# A minibinder at the phenylalanine loop of a DUF2505 protein

A phenylalanine sits in a loop of the target, a DUF2505 family protein from unclassified Sorangiineae, and the starting design, a 71-residue helical minibinder, gathers side chains around it. All structures and changes in binding described here are computed, and none is confirmed by experiment.

Target sequence, possibly one domain of the protein: MAKDFTIRNEFFCDEDTFWEGVFLTEDFNRRLFLEVLKFPSWTATVKESGAGASKKIERIMNVVPRVGDLPAPLKKVMGDRFGYEETGTYEAATRKYAFTTKTSTMADKVHVHGSLHTEKLGDKHIARVAKVHVEVKIFMVGALAEEKFISDLRTSYETAARFTETYLKEKSLWTPPG

Starting binder: DEEEEDEEMIERLAEMDDEDLAEFFIRQVLLGIAVQILGGPGDLDEDYIEKVLEAMREGLREVREARRRRQ

Computed backbone of the complex, before any changes:
């Protein structure tokens, strides 16, 4: 039943710092996926076009997540390397990033897409809002799997938010009020 | 809607032989469990796995009932 959900986190930086200084950088994402989330693999290609307010950034990420201590039969069904490809586009004019995720297996059963945008709360204070749509088409367990996905993704977003704060502090870009 | 799709699937599954039916259910359990890693990193969630298994038991029960109705 839960097919759409929203996740909101706040950061003490301006919008451009979040987007171009954190979220869209290779360094932040490489560290998030490989060091914080401890995924075996993360790669990305980025294409920029336009300038200033018409700037557009297209990104394709290929990710191999950590599968943990899965039993051998489950690993066999998932294949040697279960992964996903996220295709996303950021537009500076709207400060919105729209994405679609395609899994290496189960692509006909798992459909994920969404968006992130920022809201200015003050000079150095923003909210980042993620809206995600998930649909899982597996016999008898689709709704259960969707609920599990949402629960786990909320946890991953909280982890990412904590790392974003750390990252901003490391770069001396975290500017909390008093 | 999901419930309607499941009901249509049950009627199709009731026509399968035992080998195909067993393979289908085993695969669905494994796929249902595998989806948990898409939301983020984590260890196996035993509570979630138990719920997947219970849902599959219910699905199998419904297929057995559908098979009896076909007799």
């Amino acid at each position: 039943m839960a097919k759409d959900f929203t996740i909101r986190n706040e950061f003490f930086c301006d919008e451009d710092t979040f987007w171009e200084g954190v979220f869209l950088t290779e360094d932040f994402n490489r560290r998030l996926f490989l060091e914080v989330l401890k995924f075996p693999s993360w790669t990305a290609t980025v294409k920029e076009s336009g300038a200033g307010a018409s700037k557009k950034i297209e990104r394709i990420m290929n990710v191999v997540p950590r599968v943990g201590d899965l039993p051998a039969p489950l690993k066999k069904v998932m294949g040697d390397r279960f992964g996903y490809e996220e295709t996303g586009t950021y537009e500076a004019a709207t400060r919105k990033y729209a994405f679609t995720t395609k899994t290496s297996t189960m692509a006909d059963k798992v459909h994920v897409h969404g968006s992130l945008h920022t809201e200015k709360l003050g000079d150095k204070h923003i909210a980042r809002v993620a809206k995600v749509h998930v649909e899982v088409k597996i016999f008898m367990v689709g709704a259960l799997a969707e609920e599990k996905f949402i629960s786990d993704l909320r946890t991953s977003y909280e982890t990412a938010a904590r790392f974003t704060e750390t990252y901003l502090k490391e770069k001396s870009l975290w500017t909390p009020p008093g | 809607d999901e419930e309607e799709e499941d009901e249509e699937m049950i009627e199709r599954l009731a026509e399968m032989d035992d080998e195909d039916l067993a393979e289908f259910f085993i695969r669905q359990v494994l796929l249902g469990i595998a989806v948990q890693i898409l939301g983020g990193p984590g260890d196996l969630d035993e509570d979630y796995i138990e719920k997947v298994l219970e849902a599959m038991r219910e699905g199998l029960r419904e297929v057995r009932e559908a098979r009896r109705r076909r007799q």

That residue is the target's Phe139. The binder's second helix runs from it across a largely nonpolar surface that includes the target's Val77, Phe82 and Phe149. Each variant edits the incumbent, the best binder so far, and is compared with it.

## Around the target's Phe139

Binding to the target after M56I is predicted to be unchanged. In the binder's third helix, Met56 touches the target's Phe139 and Val141, whereas the shorter isoleucine reaches only Val141. The binder's Gln28 gains a hydrogen bond to the Phe139 backbone, which may offset the loss. The starting design remains the incumbent.

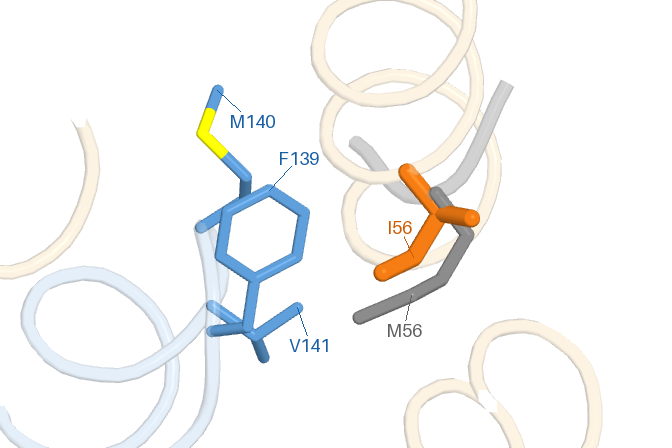
M56I beside the target's Phe139, Met140 and Val141, with the old side chain in gray, the new one in orange and target residues in blue. Each close-up shows one of several predicted models, with close polar atoms joined by dashes; the discussion ignores those that don't recur across predictions.

With F25L, the binder is predicted to bind more readily. Both side chains at this second-helix position rest against the target's Phe139. The binder's Gln28 now hydrogen-bonds to that residue's backbone and touches the target's Ile138, while the binder's Met56 leaves the target's Val141. The smaller leucine plausibly lets the loop settle more comfortably. F25L is carried forward.

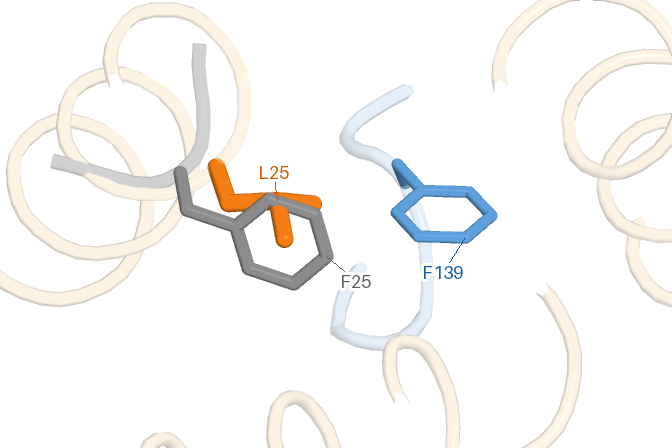
F25L and the target's Phe139.

## The second helix and its flanks

The predicted affinity conferred by L38F equals that of the incumbent. At the end of the binder's second helix, the ring keeps leucine's contacts with the target's Thr103 and Phe149 but trades Phe82 and Val110 for Gly83 and Met106. This looks like an even exchange of nonpolar packing, and leucine stays.

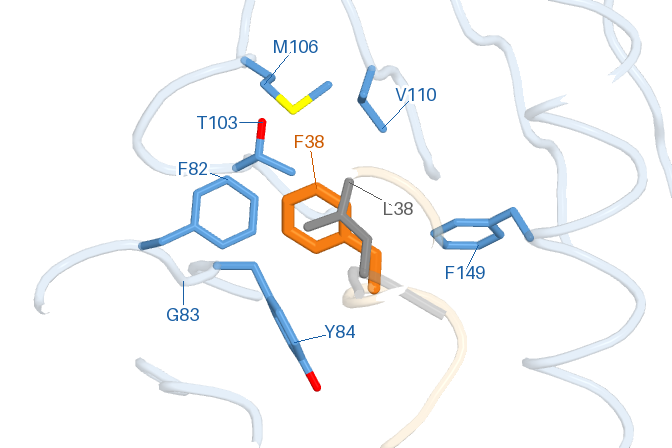
L38F among the target's Phe82, Thr103, Met106, Val110 and Phe149.

After D6N+V52I, modelled binding is about the same. In the first helix, asparagine preserves aspartate's packing on the target's Phe139 and Met140 and its hydrogen bond to the Met140 backbone, so the charge seems dispensable. In the third, isoleucine adds the target's Leu144 to valine's contact with Val141. Neither edit is kept.

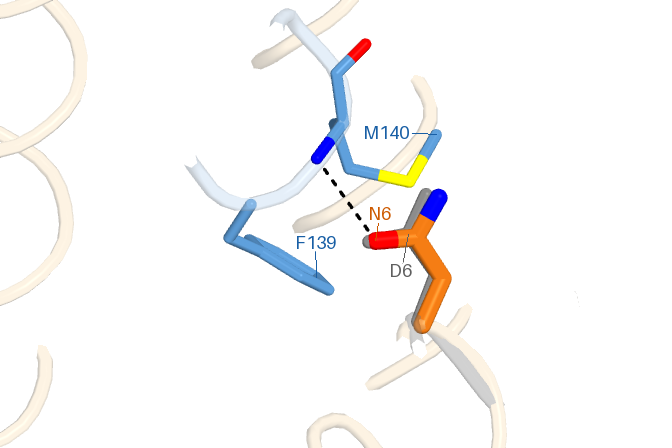
D6N with the target's Phe139 and Met140.

Carrying F24Y, the binder is expected to bind as before. Either ring at this second-helix position lies against the target's Phe139. The binder's Gln28 loses its hydrogen bond to the loop without evident cost, and the incumbent stands.

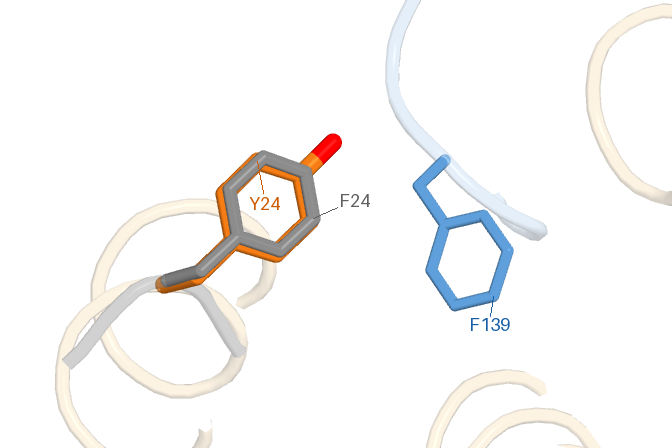
F24Y next to the target's Phe139.

The computed affinity with K51R matches the incumbent's. Arginine retains lysine's packing from the third helix onto the target's Leu144 and adds a salt bridge to Glu147. Such pairs often yield little when water competes for the charges, which may apply here. Lysine stays.

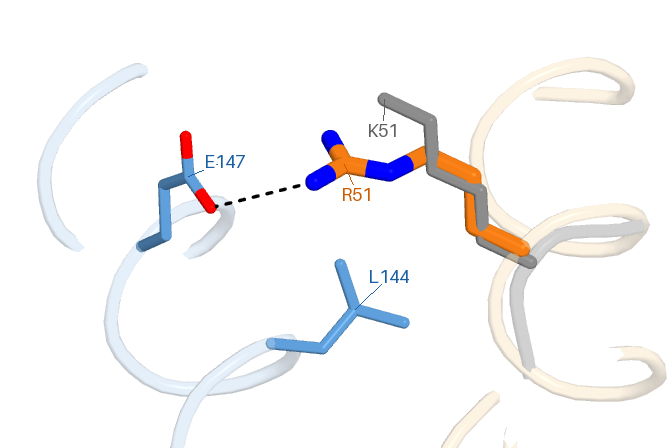
K51R with the target's Leu144 and Glu147.

Binding after L30A+E58F is predicted to hold level. The binder's Leu30, in the second helix, covers the target's Pro73, Leu74 and Val77, while alanine touches Val77 and Met78. In the third helix, phenylalanine meets the target's Met140 just as glutamate does. Nearby contacts rearrange without net benefit, and the pair is dropped.

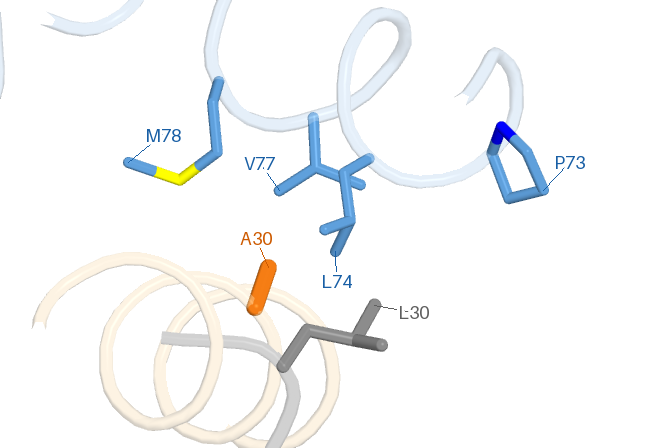
L30A facing the target's Pro73, Leu74, Val77 and Met78.

With F24M+L31I, the binder is predicted to bind less readily. Methionine fails to sustain the ring's contact with the target's Phe139. Isoleucine, further along the same helix, keeps leucine's contacts with the target's Met106 and Ile138 but loses Val77 and Lys109. Either loss could be responsible, and both edits are discarded.

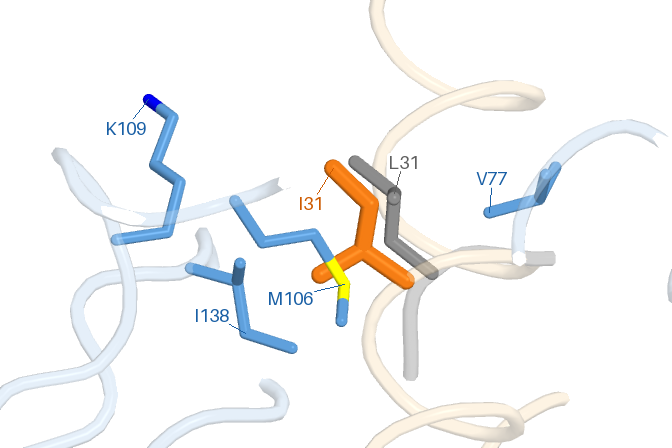
L31I among the target's Val77, Met106, Lys109 and Ile138.

## The backbone of the target's loop

The predicted affinity conferred by D6I+Q28W falls far below the incumbent's. The binder's Asp6 and Gln28 hydrogen-bond to the backbone of the target's Met140 and Phe139, respectively. Isoleucine cannot make such a side-chain bond, and tryptophan is far bulkier than glutamine. The variant has no reliable modelled position on the target, so its contacts cannot be read, and it is set aside.

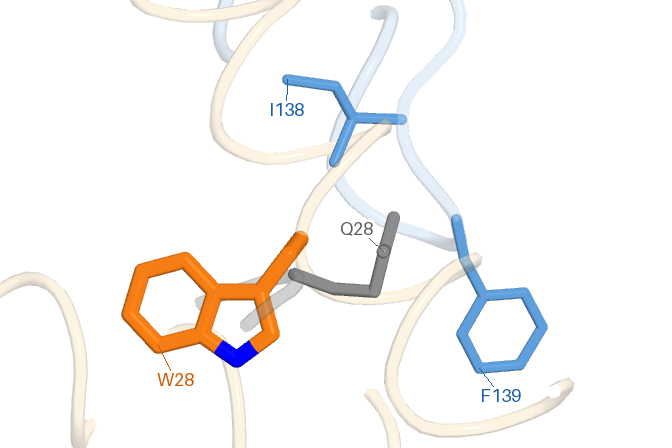
Q28W near the target's Ile138 and Phe139, with the variant laid onto the earlier design's pose.

After Q28L+Y48K, predicted binding is greatly reduced. Leucine lacks the amide with which the binder's Gln28 engages the loop. Lysine replaces a third-helix ring that lies on the target's Leu144, Ala145 and Lys148, and might repel that last residue. Again the binder's placement is uncertain and the edits cannot be separated. Neither is kept.

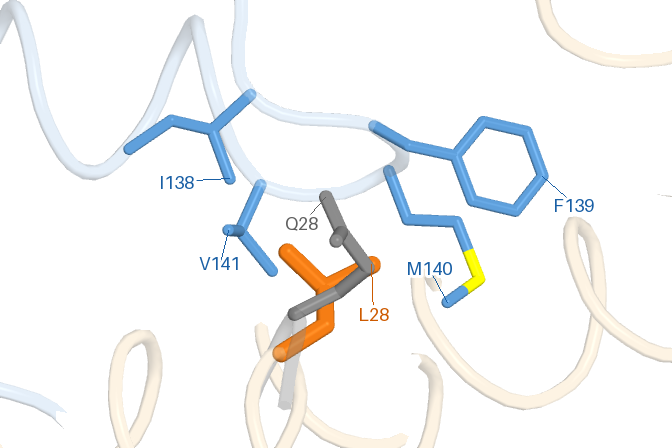
Q28L beside the target's Ile138, Phe139, Met140 and Val141.

## The edges of the site

Given G40Y, the binder is expected to bind as before. Glycine, in the loop after the binder's second helix, only grazes the target's Asp152 and Ser156. Tyrosine lies against both and reaches the target's Leu37 and Thr155. Covering this mostly polar patch apparently earns little, so glycine stays.

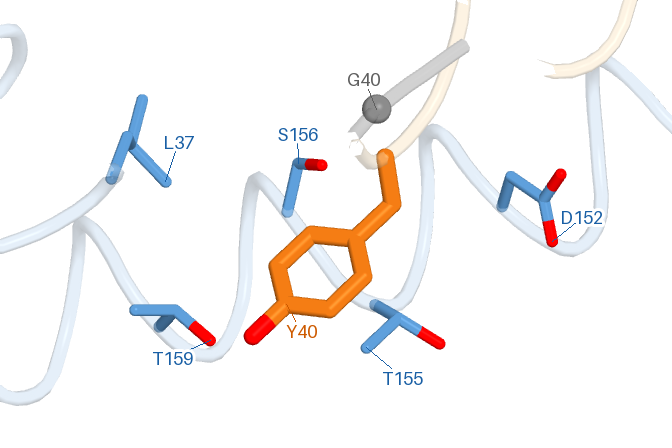
G40Y with the target's Leu37, Asp152, Thr155, Ser156 and Thr159.

The modelled affinity with L30A alone equals the incumbent's. Alanine keeps the target's Val77 but gives up Pro73 and Leu74, while the binder's Gly39 gains a backbone hydrogen bond to the target's Leu153. As in the earlier pairing, leucine's extra reach appears unnecessary, though the incumbent retains it.

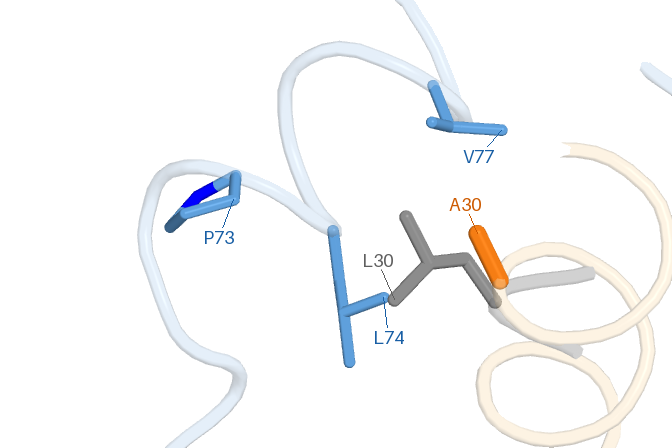
L30A opposite the target's Pro73, Leu74 and Val77.

## Between the helices and the target surface

Binding after Q36S+V52A is predicted to improve. Both side chains shrink yet keep their partners: serine in the second helix touches the target's Lys148, and alanine in the third touches Val141. The binder's Val35 shifts from the target's Ala145 toward Val110 and Ile138, and the binder's Gly42 forms a backbone hydrogen bond with the target's Gly68. Less bulk may allow better seating, although some other packing is lost and neither edit can be credited alone. Both join F25L in the incumbent.

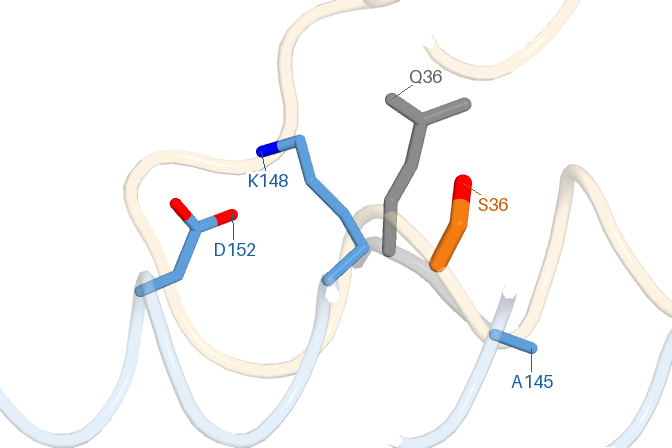
Q36S near the target's Ala145, Lys148 and Asp152.

With L21V+L31E, the binder is predicted to bind as before. Position 21, in the second helix, has no lasting contact with the target in either form. Glutamate at 31 keeps the target's Val77 and Met106, loses Ile138 and forms a salt bridge with Lys109, which may repay the cost of placing a charge there. The pair is not adopted.

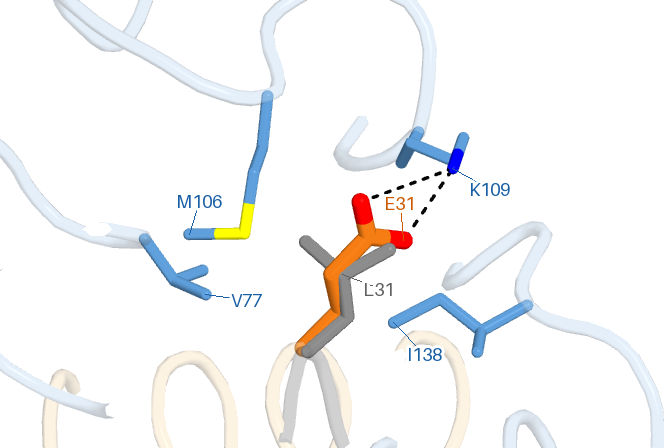
L31E among the target's Val77, Met106, Lys109 and Ile138.

The predicted affinity conferred by M56W trails the incumbent's. Methionine here contacts the target's Phe139 and Met140, while tryptophan contacts Phe139 and Val141 and hydrogen-bonds to the Phe139 backbone. However, the binder's Asp6 loses Phe139, and its Gln28 and Leu31 lose the target's Ile138. The large ring seems to disturb its neighbours in a way the tolerated isoleucine does not. Methionine stays.

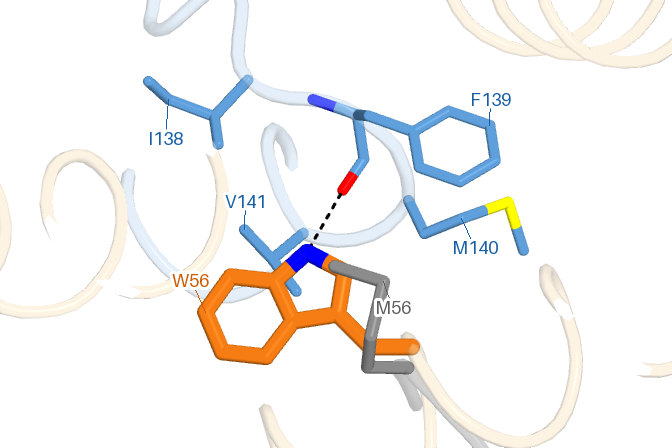
M56W against the target's Ile138, Phe139, Met140 and Val141.

After Q28M, computed binding is sharply reduced. Methionine preserves glutamine's packing on the target's Ile138 and Phe139 but cannot donate its hydrogen bond, and the binder's Asp6 also lets go of the target's Met140. This lone edit suggests that a polar amide suits the loop's backbone, consistent with the tryptophan and leucine variants. The bond alone is an incomplete explanation, since F24Y loses it harmlessly. Glutamine is retained.

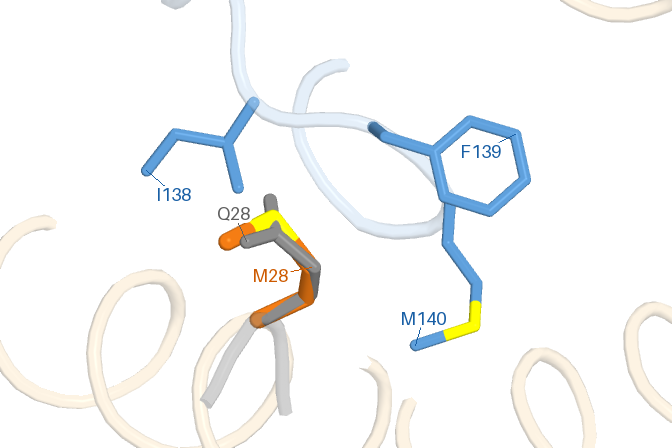
Q28M with the target's Ile138, Phe139 and Met140.

Bearing L25Y+G32I, the binder is expected to bind less readily. Tyrosine only brushes the target's Phe139, where leucine sits firmly. Isoleucine presses on the target's Val141, which glycine scarcely reaches, and the binder's Gln28 loses its packing on the loop. Added bulk at either second-helix position could be pushing the loop away. Both edits are dropped.

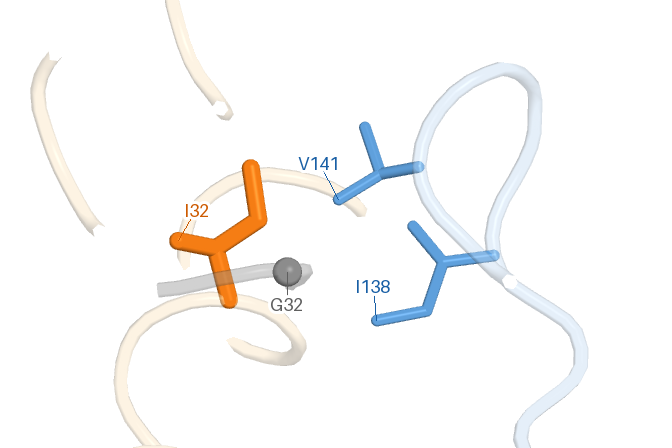
G32I beside the target's Ile138 and Val141.

The modelled affinity with I37F+G39A is lower than the incumbent's. At the end of the second helix, phenylalanine adds the target's Val67 and Phe82 to isoleucine's contact with Leu70. Alanine keeps glycine's backbone hydrogen bond to the target's Ser156 and gains Phe149, Asp152 and Leu153. These gains do not explain the decline, though the binder's Asp6 does lose its bond to the target's Met140. The incumbent stands.

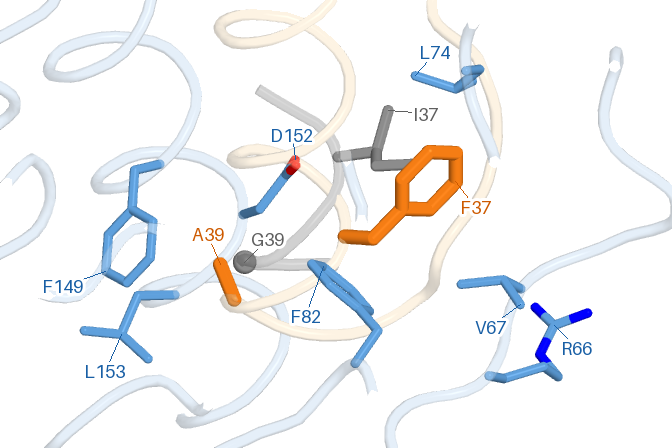
I37F+G39A with the target's Val67, Phe82, Phe149, Asp152 and Leu153.

## The whole interface

The best design carries F25L+Q36S+V52A. It is predicted to bind far better than the starting design, and its interface is modelled with confidence.

Final binder: DEEEEDEEMIERLAEMDDEDLAEFLIRQVLLGIAVSILGGPGDLDEDYIEKALEAMREGLREVREARRRRQ

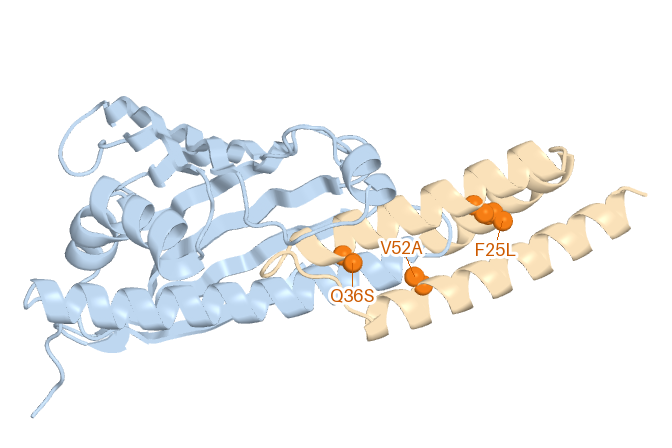
The final complex, with the target in pale blue, the binder in pale orange and side chains that differ from the start as orange spheres.

The predictions favor enclosing the target's Phe139 without crowding it: glutamine at binder position 28 above all, leucine at 25, methionine or isoleucine at 56, and probably an aromatic ring at 24 and a hydrogen-bonding side chain at 6. They also favor serine at 36 together with alanine at 52. The binder's Val35, Leu38 and Tyr48 supply further modelled packing, and its Asp43 and Asp45 pair with the target's Arg66 and Lys148, though most of these are not varied individually.

Binder positions 30, 38, 40 and 51 accept the substitutions tried without predicted gain. The predictions argue against nonpolar replacements for Gln28, tryptophan at 56, and paired enlargements at 25 and 32 or at 37 and 39. On this target they favor a close fit around the loop over simply adding contacts.